Client: My target is a plasmid stabilization protein from Rhodospirillales: MIAFTPEARQQVSDLRQYYEERDRPAAIRGLSDALEAAWKRIVANPAAGLAAPRPYPALASRGRAWIKSGRYWIAYSTTDTPVIVGVFYDAADIPNRV

My starting antibody Fv, numbered sequentially along each chain: VH: QVQLQQSGPELVRPGASVKISCKASGYTFTIHEMNWVKQRPGQGLEWIGWIDPADGETKYNEKFKGKATLTVDKSSSTAFMQLSSLTSEDSAVYFCATAILGKGLYWGQGTTVTVSS VL: DIVMTQAAFSNPVTLGTSASISCRSSKSLLHKSGNNQLYWYLQRPGQSPQLLIYRASNRDSGVPDRFSGSGSGTDFALRISRVEAEDVGVYYCGQALGQTYTFGTGTKLELK

Predicted starting complex, target first:
Amino acid sequence: MIAFTPEARQQVSDLRQYYEERDRPAAIRGLSDALEAAWKRIVANPAAGLAAPRPYPALASRGRAWIKSGRYWIAYSTTDTPVIVGVFYDAADIPNRV
Amino acid sequence: QVQLQQSGPELVRPGASVKISCKASGYTFTIHEMNWVKQRPGQGLEWIGWIDPADGETKYNEKFKGKATLTVDKSSSTAFMQLSSLTSEDSAVYFCATAILGKGLYWGQGTTVTVSS
Amino acid sequence: DIVMTQAAFSNPVTLGTSASISCRSSKSLLHKSGNNQLYWYLQRPGQSPQLLIYRASNRDSGVPDRFSGSGSGTDFALRISRVEAEDVGVYYCGQALGQTYTFGTGTKLELK
């Protein structure tokens, strides 16, 4: 079971709703696959994530790590049991959302 | 704030081709489809098609297949539309418009194409 | 496939009164998500279209609260309370169900 904060769960829900409304089922499958692949890597080695999403080194924050999966950047907490705290479609949008 | 800056007016001969550009800023270019819309003088809006900047996938209005070709340059956040085999029927204002998640279209200022004999 | 129908002209209105513009779709725009895929745009003279209302009833940021959208399925309306001179222009409804866009033919708002 993938662990999300309420905010991250809402981000995923919004992306899925957009893709559904535009009749983009391949994009929905791509999002699901990216989340599953990211979660496997996070659980296997929580310390392996990047300190910041590329190309934004200034976004490094204690207790948060980043992983790119498919076209998505995924932020997760490393302070306790890992949990996904953000899902971003493209790196360019991250500075406006964090 | 979404901004779409289109290239300047074009005066072209029948049978030629023209390529107009749409430079995007203020949002993530690769998330949202870039649409193109035709408006002839005194007439309504006609959707031409869209391109997904992330992978180049396109969807065209059947009426414009073979007339319009959509491309993007991700490195410059710029979309392009080429119109081929121009006739007087192609004289119009052409808009680029980006689809923001669930909110519909935000429009560029338009590019006037005039085809004169 | 989807035809969007609008009258070419609104009934003329006096500044400060209300106006209503209708839009009818040949096919239901209500997605199973519960959202109608219907959008309203204003094109002022000499300008590009501006988004007013998304998903039938939600105002875009910066749009005055005198604009409101209503309707569901196939019948939609845009209401403008306290019409101002800057509201003059052509109003288009547009649909975005699935992968295509279709626009209505436009309704010109006229002042008395």
């Amino acid at each position: 079971m993938i662990a999300f904060t309420p905010e991250a769960r809402q981000q995923v829900s919004d992306l899925r709703q957009y893709y559904e409304e535009r009749d983009r089922p391949a994009a929905i499958r791509g999002l699901s696959d990216a989340l599953e692949a990211a979660w496997k890597r996070i659980v296997a080695n929580p310390a392996a994530g990047l300190a910041a999403p590329r190309p934004y080194p200034a976004l490094a924050s204690r207790g948060r790590a980043w992983i790119k999966s498919g076209r998505y950047w995924i932020a997760y907490s490393t302070t306790d049991t890992p949990v996904i705290v953000g899902v971003f479609y493209d790196a360019a949008d991250i500075p406006n959302r964090v | 704030q979404v901004q779409l800056q289109q290239s300047g007016p074009e005066l072209v001969r029948p049978g030629a081709s023209v390529k107009i550009s749409c430079k995007a800023s203020g949002y993530t270019f690769t998330i949202h489809e870039m649409n193109w819309v035709k408006q002839r003088p005194g007439q309504g809006l006609e959707w031409i098609g869209w391109i997904d900047p992330a992978d180049g996938e396109t969807k065209y209005n059947e009426k414009f297949k073979g007339k319009a070709t959509l491309t993007v340059d991700k490195s410059s956040s710029t979309a392009f539309m080429q119109l081929s085999s121009l006739t007087s029927e192609d004289s119009a204002v052409y808009f680029c418009a980006t689809a923001i998640l669930g909110k519909g279209l935000y429009w560029g200022q338009g590019t006037t194409v005039t085809v004169s004999s | 496939d989807i035809v969007m129908t609008q009258a070419a002209f609104s009934n003329p209105v006096t500044l400060g009164t209300s106006a209503s513009i209708s839009c009818r779709s040949s096919k239901s725009l209500l997605h199973k998500s519960g959202n109608n895929q219907l959008y309203w745009y204003l094109q002022r003279p000499g300008q590009s279209p501006q988004l007013l209302i998304y998903r039938a009833s939600n105002r875009d940021s910066g749009v005055p609260d005198r604009f409101s959208g209503s309707g569901s399925g196939t019948d939609f309306a845009l209401r403008i309370s306290r019409v101002e001179a800057e509201d003059v222009g052509v109003y288009y409804c547009g649909q975005a169900l699935g992968q295509t866009y279709t626009f209505g033919t436009g309704t010109k708002l006229e002042l008395k």

How does it sit?

Consultant: All structures and verdicts here are computed, and none has been checked by experiment. The light chain surrounds target Glu21 with His31, Ser33, Asn35, Gln37 and Arg55, while its CDR-L3 backbone hydrogen-bonds to target Arg22. Heavy-chain Glu33, Asp52 and Glu57 form salt bridges with target Arg24, and other heavy-chain residues touch target Tyr18, Tyr89 and Asp90.

Client: Light-chain Gln37 rests against target Glu21, and light-chain Asp60 has no steady contact. Tell me whether Q37L with D60H affects binding.

Consultant: It seems to: predicted binding improves, and both mutations carry forward. Leu37 still meets Glu21, perhaps suiting the nonpolar stem of that side chain, while His60 stays clear of the target. Neither can be credited alone.

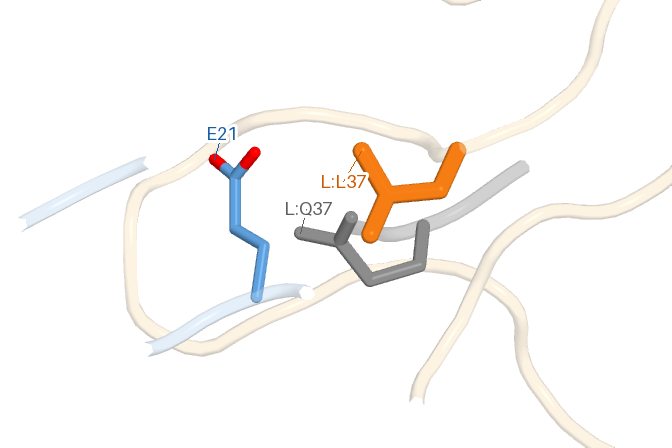
Light-chain Q37L beside target Glu21, with the old side chain gray, the new one orange and the target blue. The close-ups each come from a single predicted structure, whose polar contacts are dashed; the text follows the consensus of the predictions, so the two can differ.

Client: Heavy-chain Leu101, in CDR-H3, lies against target Leu15, Tyr18 and Tyr89. Would L101F help or hurt?

Consultant: Hurt, by the prediction. Phenylalanine keeps both tyrosines but loses Leu15, and heavy-chain Ile31 leaves target Arg71. A rigid ring probably fits this hydrophobic patch less well.

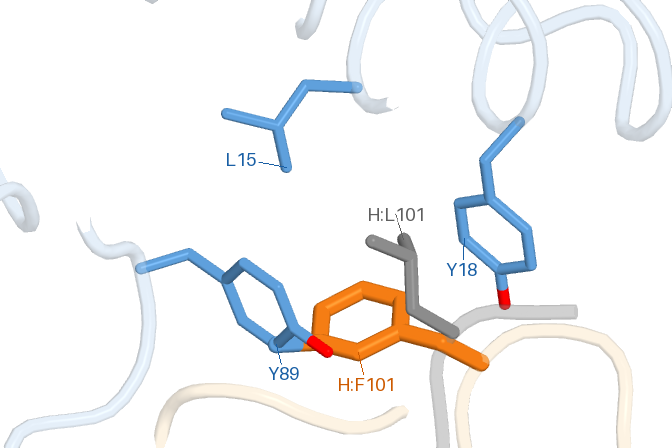
Heavy-chain L101F with target Leu15, Tyr18 and Tyr89.

Client: Light-chain Asn35, in CDR-L1, hydrogen-bonds to target Glu21. Suppose someone swapped in N35D. Would that be an upgrade?

Consultant: No, a large predicted downgrade. The complex cannot be modelled reliably, so its contacts are unknown. Replacing a hydrogen-bond donor with a negative charge probably repels Glu21.

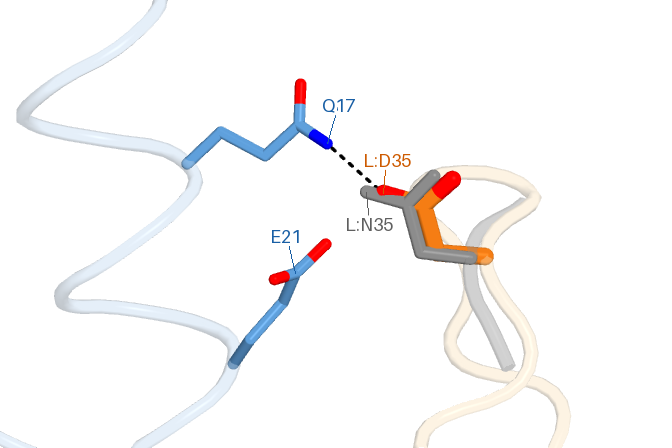
Light-chain N35D with target Gln17 and Glu21.

Client: Heavy-chain Phe29, in CDR-H1, makes no lasting target contact. Is F29S worth pursuing?

Consultant: Yes, it is predicted to bind better and joins the best design so far. Ser29 makes no steady contact either, and heavy-chain Ile31 loses its packing on target Arg71 and Tyr89. The contacts don't explain the gain.

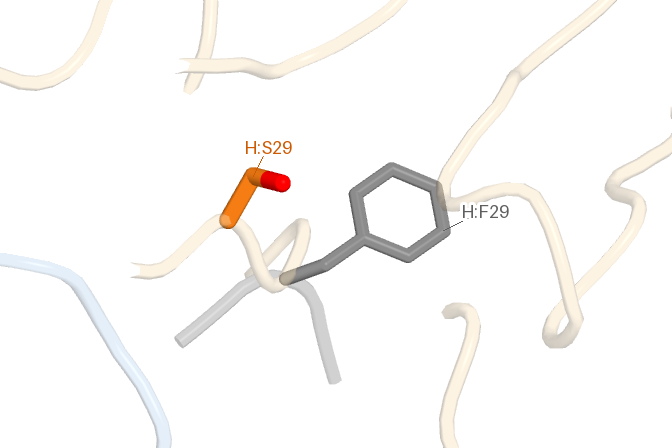
Heavy-chain F29S, with the old binder laid onto the new pose and no target residue near enough to draw.

Client: Light-chain Arg55 forms a salt bridge with target Glu21, which light-chain Leu97 only grazes. Tell me whether R55D with L97E affects binding.

Consultant: It seems to: modelled binding weakens. Asp55 puts a negative charge near Glu21, Glu97 finds no steady partner, and light-chain Ser33 leaves target Gln17. Repulsion is plausible, though this mutant cannot separate the two mutations.

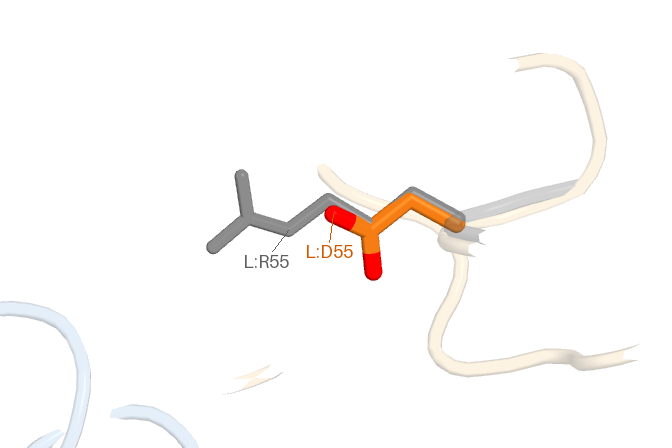
Light-chain R55D, with the old binder laid onto the new pose and no target residue near enough to draw.

Client: Heavy-chain Ile31 now brushes target Tyr89. Heavy-chain Glu33 hydrogen-bonds to target Tyr18 and forms salt bridges with Arg22 and Arg24. Would I31P with E33Q help or hurt?

Consultant: Neither, really, in the prediction, so the pair is left out. Pro31 skims Tyr89 and Asp90, and Gln33 holds only a hydrogen bond to Arg22. Those salt bridges appear dispensable in this combination.

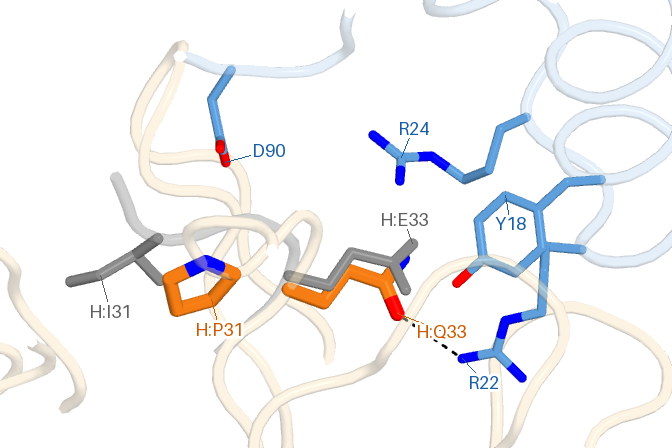
Heavy-chain I31P and E33Q with target Tyr18, Arg22, Arg24 and Asp90.

Client: In the best design so far, heavy-chain Thr28 touches target Pro55. Would T28I be an upgrade?

Consultant: No, more of a wash computationally, so threonine stays. Ile28 just reaches target Ala92 and Asp93. Heavy-chain Asp55 gains a salt bridge to target Arg71, and light-chain His31 a hydrogen bond to target Glu20's backbone, without evident benefit.

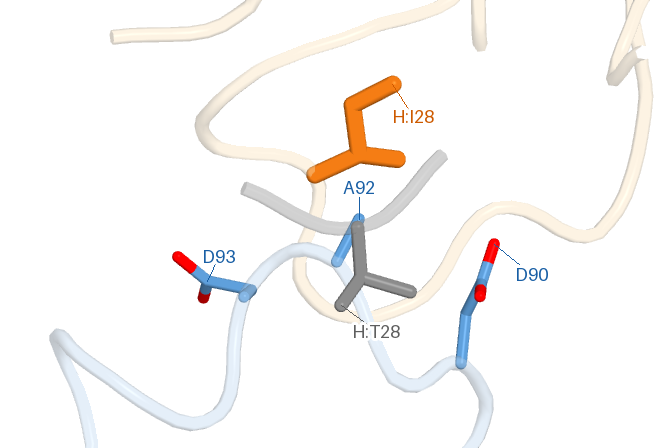
Heavy-chain T28I with target Asp90, Ala92 and Asp93, the old binder laid onto the new pose.

Client: Heavy-chain His32, in CDR-H1, sits against target Tyr18 and Tyr89. Is H32N worth pursuing?

Consultant: Not for binding, which is predicted to stay about level. Asn32 makes only glancing contact with target Tyr18, Tyr19, Arg24 and Arg71, suggesting that histidine's ring contributes little.

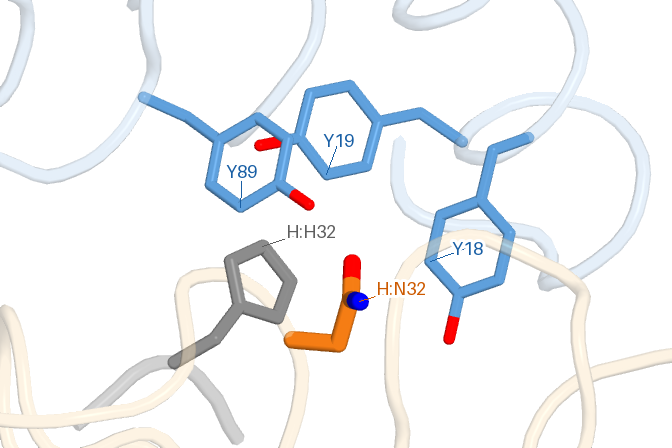
Heavy-chain H32N with target Tyr18, Tyr19 and Tyr89.

Client: Heavy-chain Thr30 grazes target Asp90 and Ala91. Tell me whether T30S affects binding.

Consultant: It doesn't appear to in the model, so Thr30 remains. Serine leans on Asp90 and hydrogen-bonds to it, but such a bond may merely replace one with water.

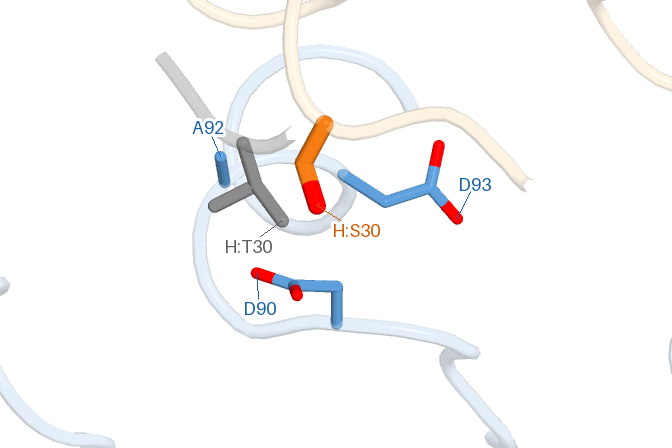
Heavy-chain T30S with target Asp90, Ala92 and Asp93, the old binder laid onto the new pose.

Client: Light-chain Tyr101, in CDR-L3, lies against target Arg22. Would Y101F help or hurt?

Consultant: Neither is predicted, and tyrosine is kept. Phenylalanine makes the same contact, so the hydroxyl seems optional.

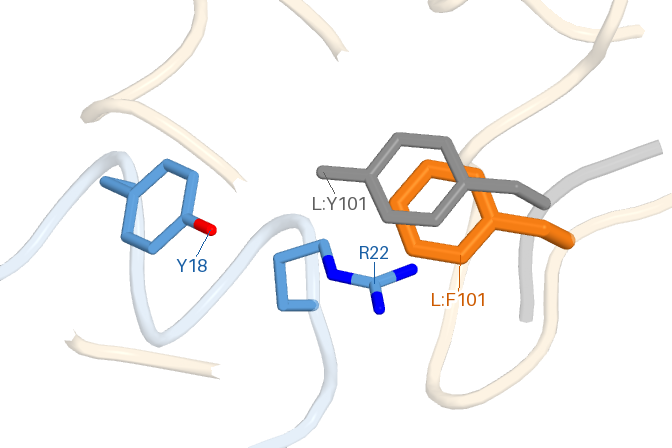
Light-chain Y101F with target Tyr18 and Arg22.

Client: Light-chain Gly98 hydrogen-bonds through its backbone to target Arg22 and to Glu21's backbone. Suppose someone swapped in G98D. An upgrade?

Consultant: No, a predicted downgrade. Both bonds go, Asp98 sits near the negative target Asp23, and light-chain Ser33 loses target Gln17. Repulsion, the loss of glycine's backbone freedom, or both could be responsible.

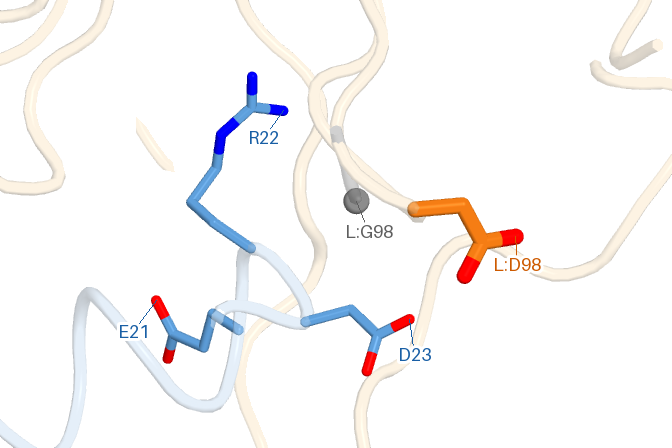
Light-chain G98D with target Glu21, Arg22 and Asp23.

Client: Heavy-chain Glu57, in CDR-H2, forms a salt bridge with target Arg24. Is E57Y worth pursuing?

Consultant: Not for binding; the prediction hardly moves. Tyr57 has no steady contact, while light-chain His31 gains a hydrogen bond to target Glu20's backbone. The other acids around Arg24 may be enough.

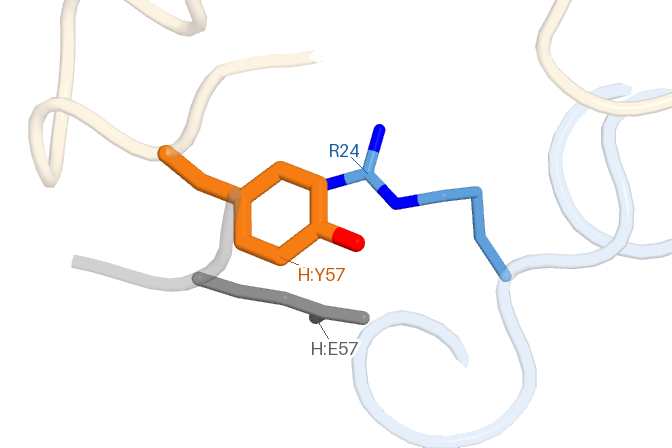
Heavy-chain E57Y with target Arg24.

Client: Back to heavy-chain His32, against target Tyr18 and Tyr89. Tell me whether H32Y affects binding.

Consultant: It doesn't appear to, as modelled, so histidine stays. Tyr32 rests on Tyr89 and hydrogen-bonds to it through its backbone, but gives up Tyr18, as heavy-chain Glu33 loses its own Tyr18 hydrogen bond. Gains and losses may cancel.

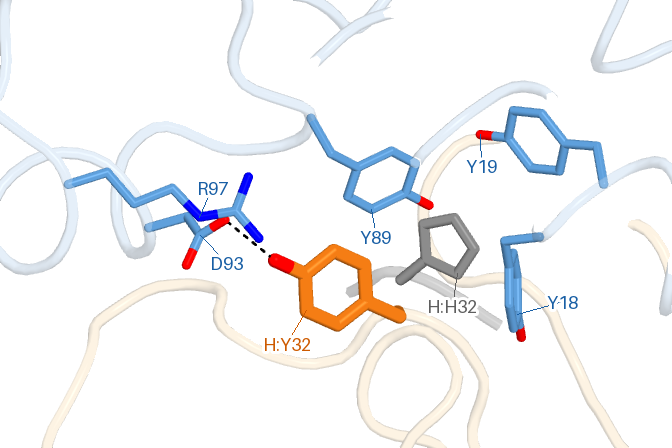
Heavy-chain H32Y with target Tyr18, Tyr19, Tyr89, Asp93 and Arg97.

Client: Light-chain Gln99 touches target Asp23 and Arg24 and hydrogen-bonds to Asp23's backbone. Would Q99N help or hurt?

Consultant: Neither, by the prediction, and it isn't adopted. The shorter Asn99 instead makes a backbone-to-backbone hydrogen bond with target Arg22. Light-chain Arg55 loses its salt bridge to target Glu21, so that bridge may not be essential.

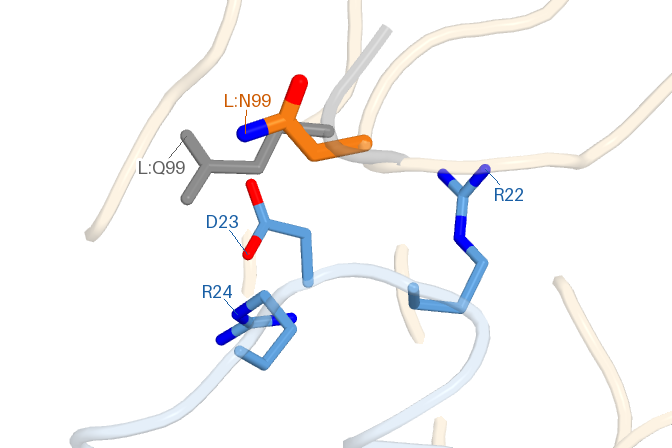
Light-chain Q99N with target Arg22, Asp23 and Arg24.

Client: Heavy-chain Glu33 engages target Tyr18, Arg22 and Arg24, and heavy-chain Pro53 brushes target Arg71. Would E33D with P53Y be an upgrade?

Consultant: No, a predicted wash, and neither is retained. Asp33 only skims Tyr18, and Tyr53 has no steady contact. New bonds from heavy-chain Asp55 to target Arg71 and from light-chain His31 to target Glu20's backbone may compensate.

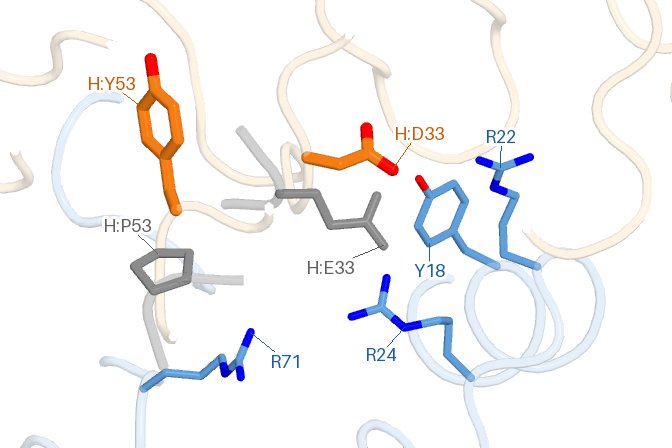
Heavy-chain E33D and P53Y with target Tyr18, Arg22, Arg24 and Arg71.

Client: Heavy-chain His32 still touches target Tyr18 and Tyr89. Is H32M worth pursuing?

Consultant: Yes, predicted binding improves, giving a new best design so far. Met32 nestles among target Leu15, Tyr18, Tyr19 and Tyr89. A flexible, nonpolar chain probably fills this pocket better than short asparagine or the stiff rings of histidine and tyrosine. Heavy-chain Thr30 also gains contact with Tyr89 and a hydrogen bond to target Asp93, and heavy-chain Tyr27's backbone bonds to target Asn96, although light-chain Thr100 loses a backbone bond to target Arg22.

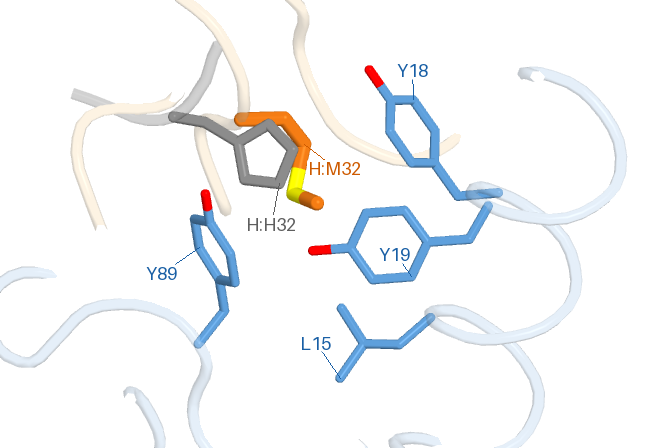
Heavy-chain H32M with target Leu15, Tyr18, Tyr19 and Tyr89, the old binder laid onto the new pose.

Client: Light-chain Ala96 hydrogen-bonds through its backbone to target Arg22. Tell me whether A96S affects binding.

Consultant: It doesn't appear to in the prediction, so alanine stays. Serine keeps the bond, presumably because either small side chain allows the same backbone position.

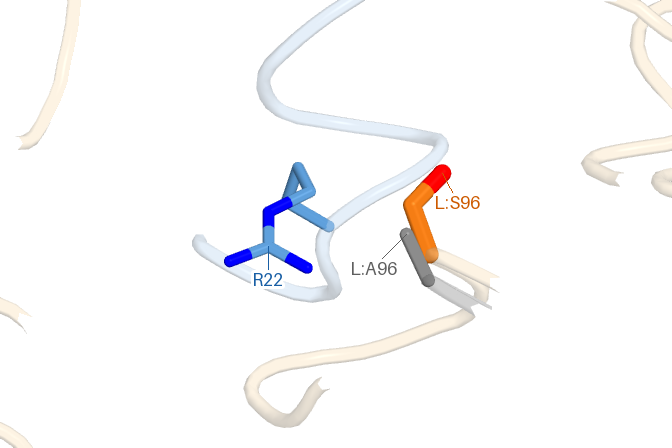
Light-chain A96S with target Arg22.

Client: Which design is best overall?

Consultant: The one with light-chain Q37L and D60H and heavy-chain F29S and H32M: VH: QVQLQQSGPELVRPGASVKISCKASGYTSTIMEMNWVKQRPGQGLEWIGWIDPADGETKYNEKFKGKATLTVDKSSSTAFMQLSSLTSEDSAVYFCATAILGKGLYWGQGTTVTVSS VL: DIVMTQAAFSNPVTLGTSASISCRSSKSLLHKSGNNLLYWYLQRPGQSPQLLIYRASNRHSGVPDRFSGSGSGTDFALRISRVEAEDVGVYYCGQALGQTYTFGTGTKLELK

It is predicted to bind far better than the start, with moderate confidence in the modelled interface.

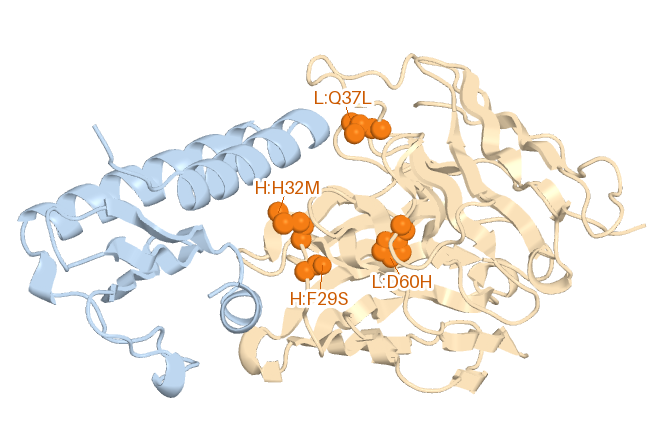
The final complex, with the target pale blue, the binder pale orange and side chains that differ from the start as orange spheres.

Client: What does this target want from a binder?

Consultant: The predictions favor flexible, nonpolar side chains against target Leu15, Tyr18, Tyr19 and Tyr89: methionine at heavy-chain 32 and leucine at heavy-chain 101, where aromatic replacements are neutral and worse, respectively. They also favor serine over phenylalanine at heavy-chain 29, for unclear reasons.

Around target Glu21, they favor hydrogen-bond donors, especially light-chain Asn35, with Arg55 and Leu37 alongside, though the evidence for those two comes from paired mutations. Target Arg22 is held by the CDR-L3 backbone, with glycine preferred at light-chain 98, and by a ring at light-chain 101. Heavy-chain acids complement target Arg24 and Arg71, but those at 33 and 57 appear replaceable.

Above all, avoid adding negative charge near target Glu21 and Asp23: every mutant that does so is predicted to bind worse.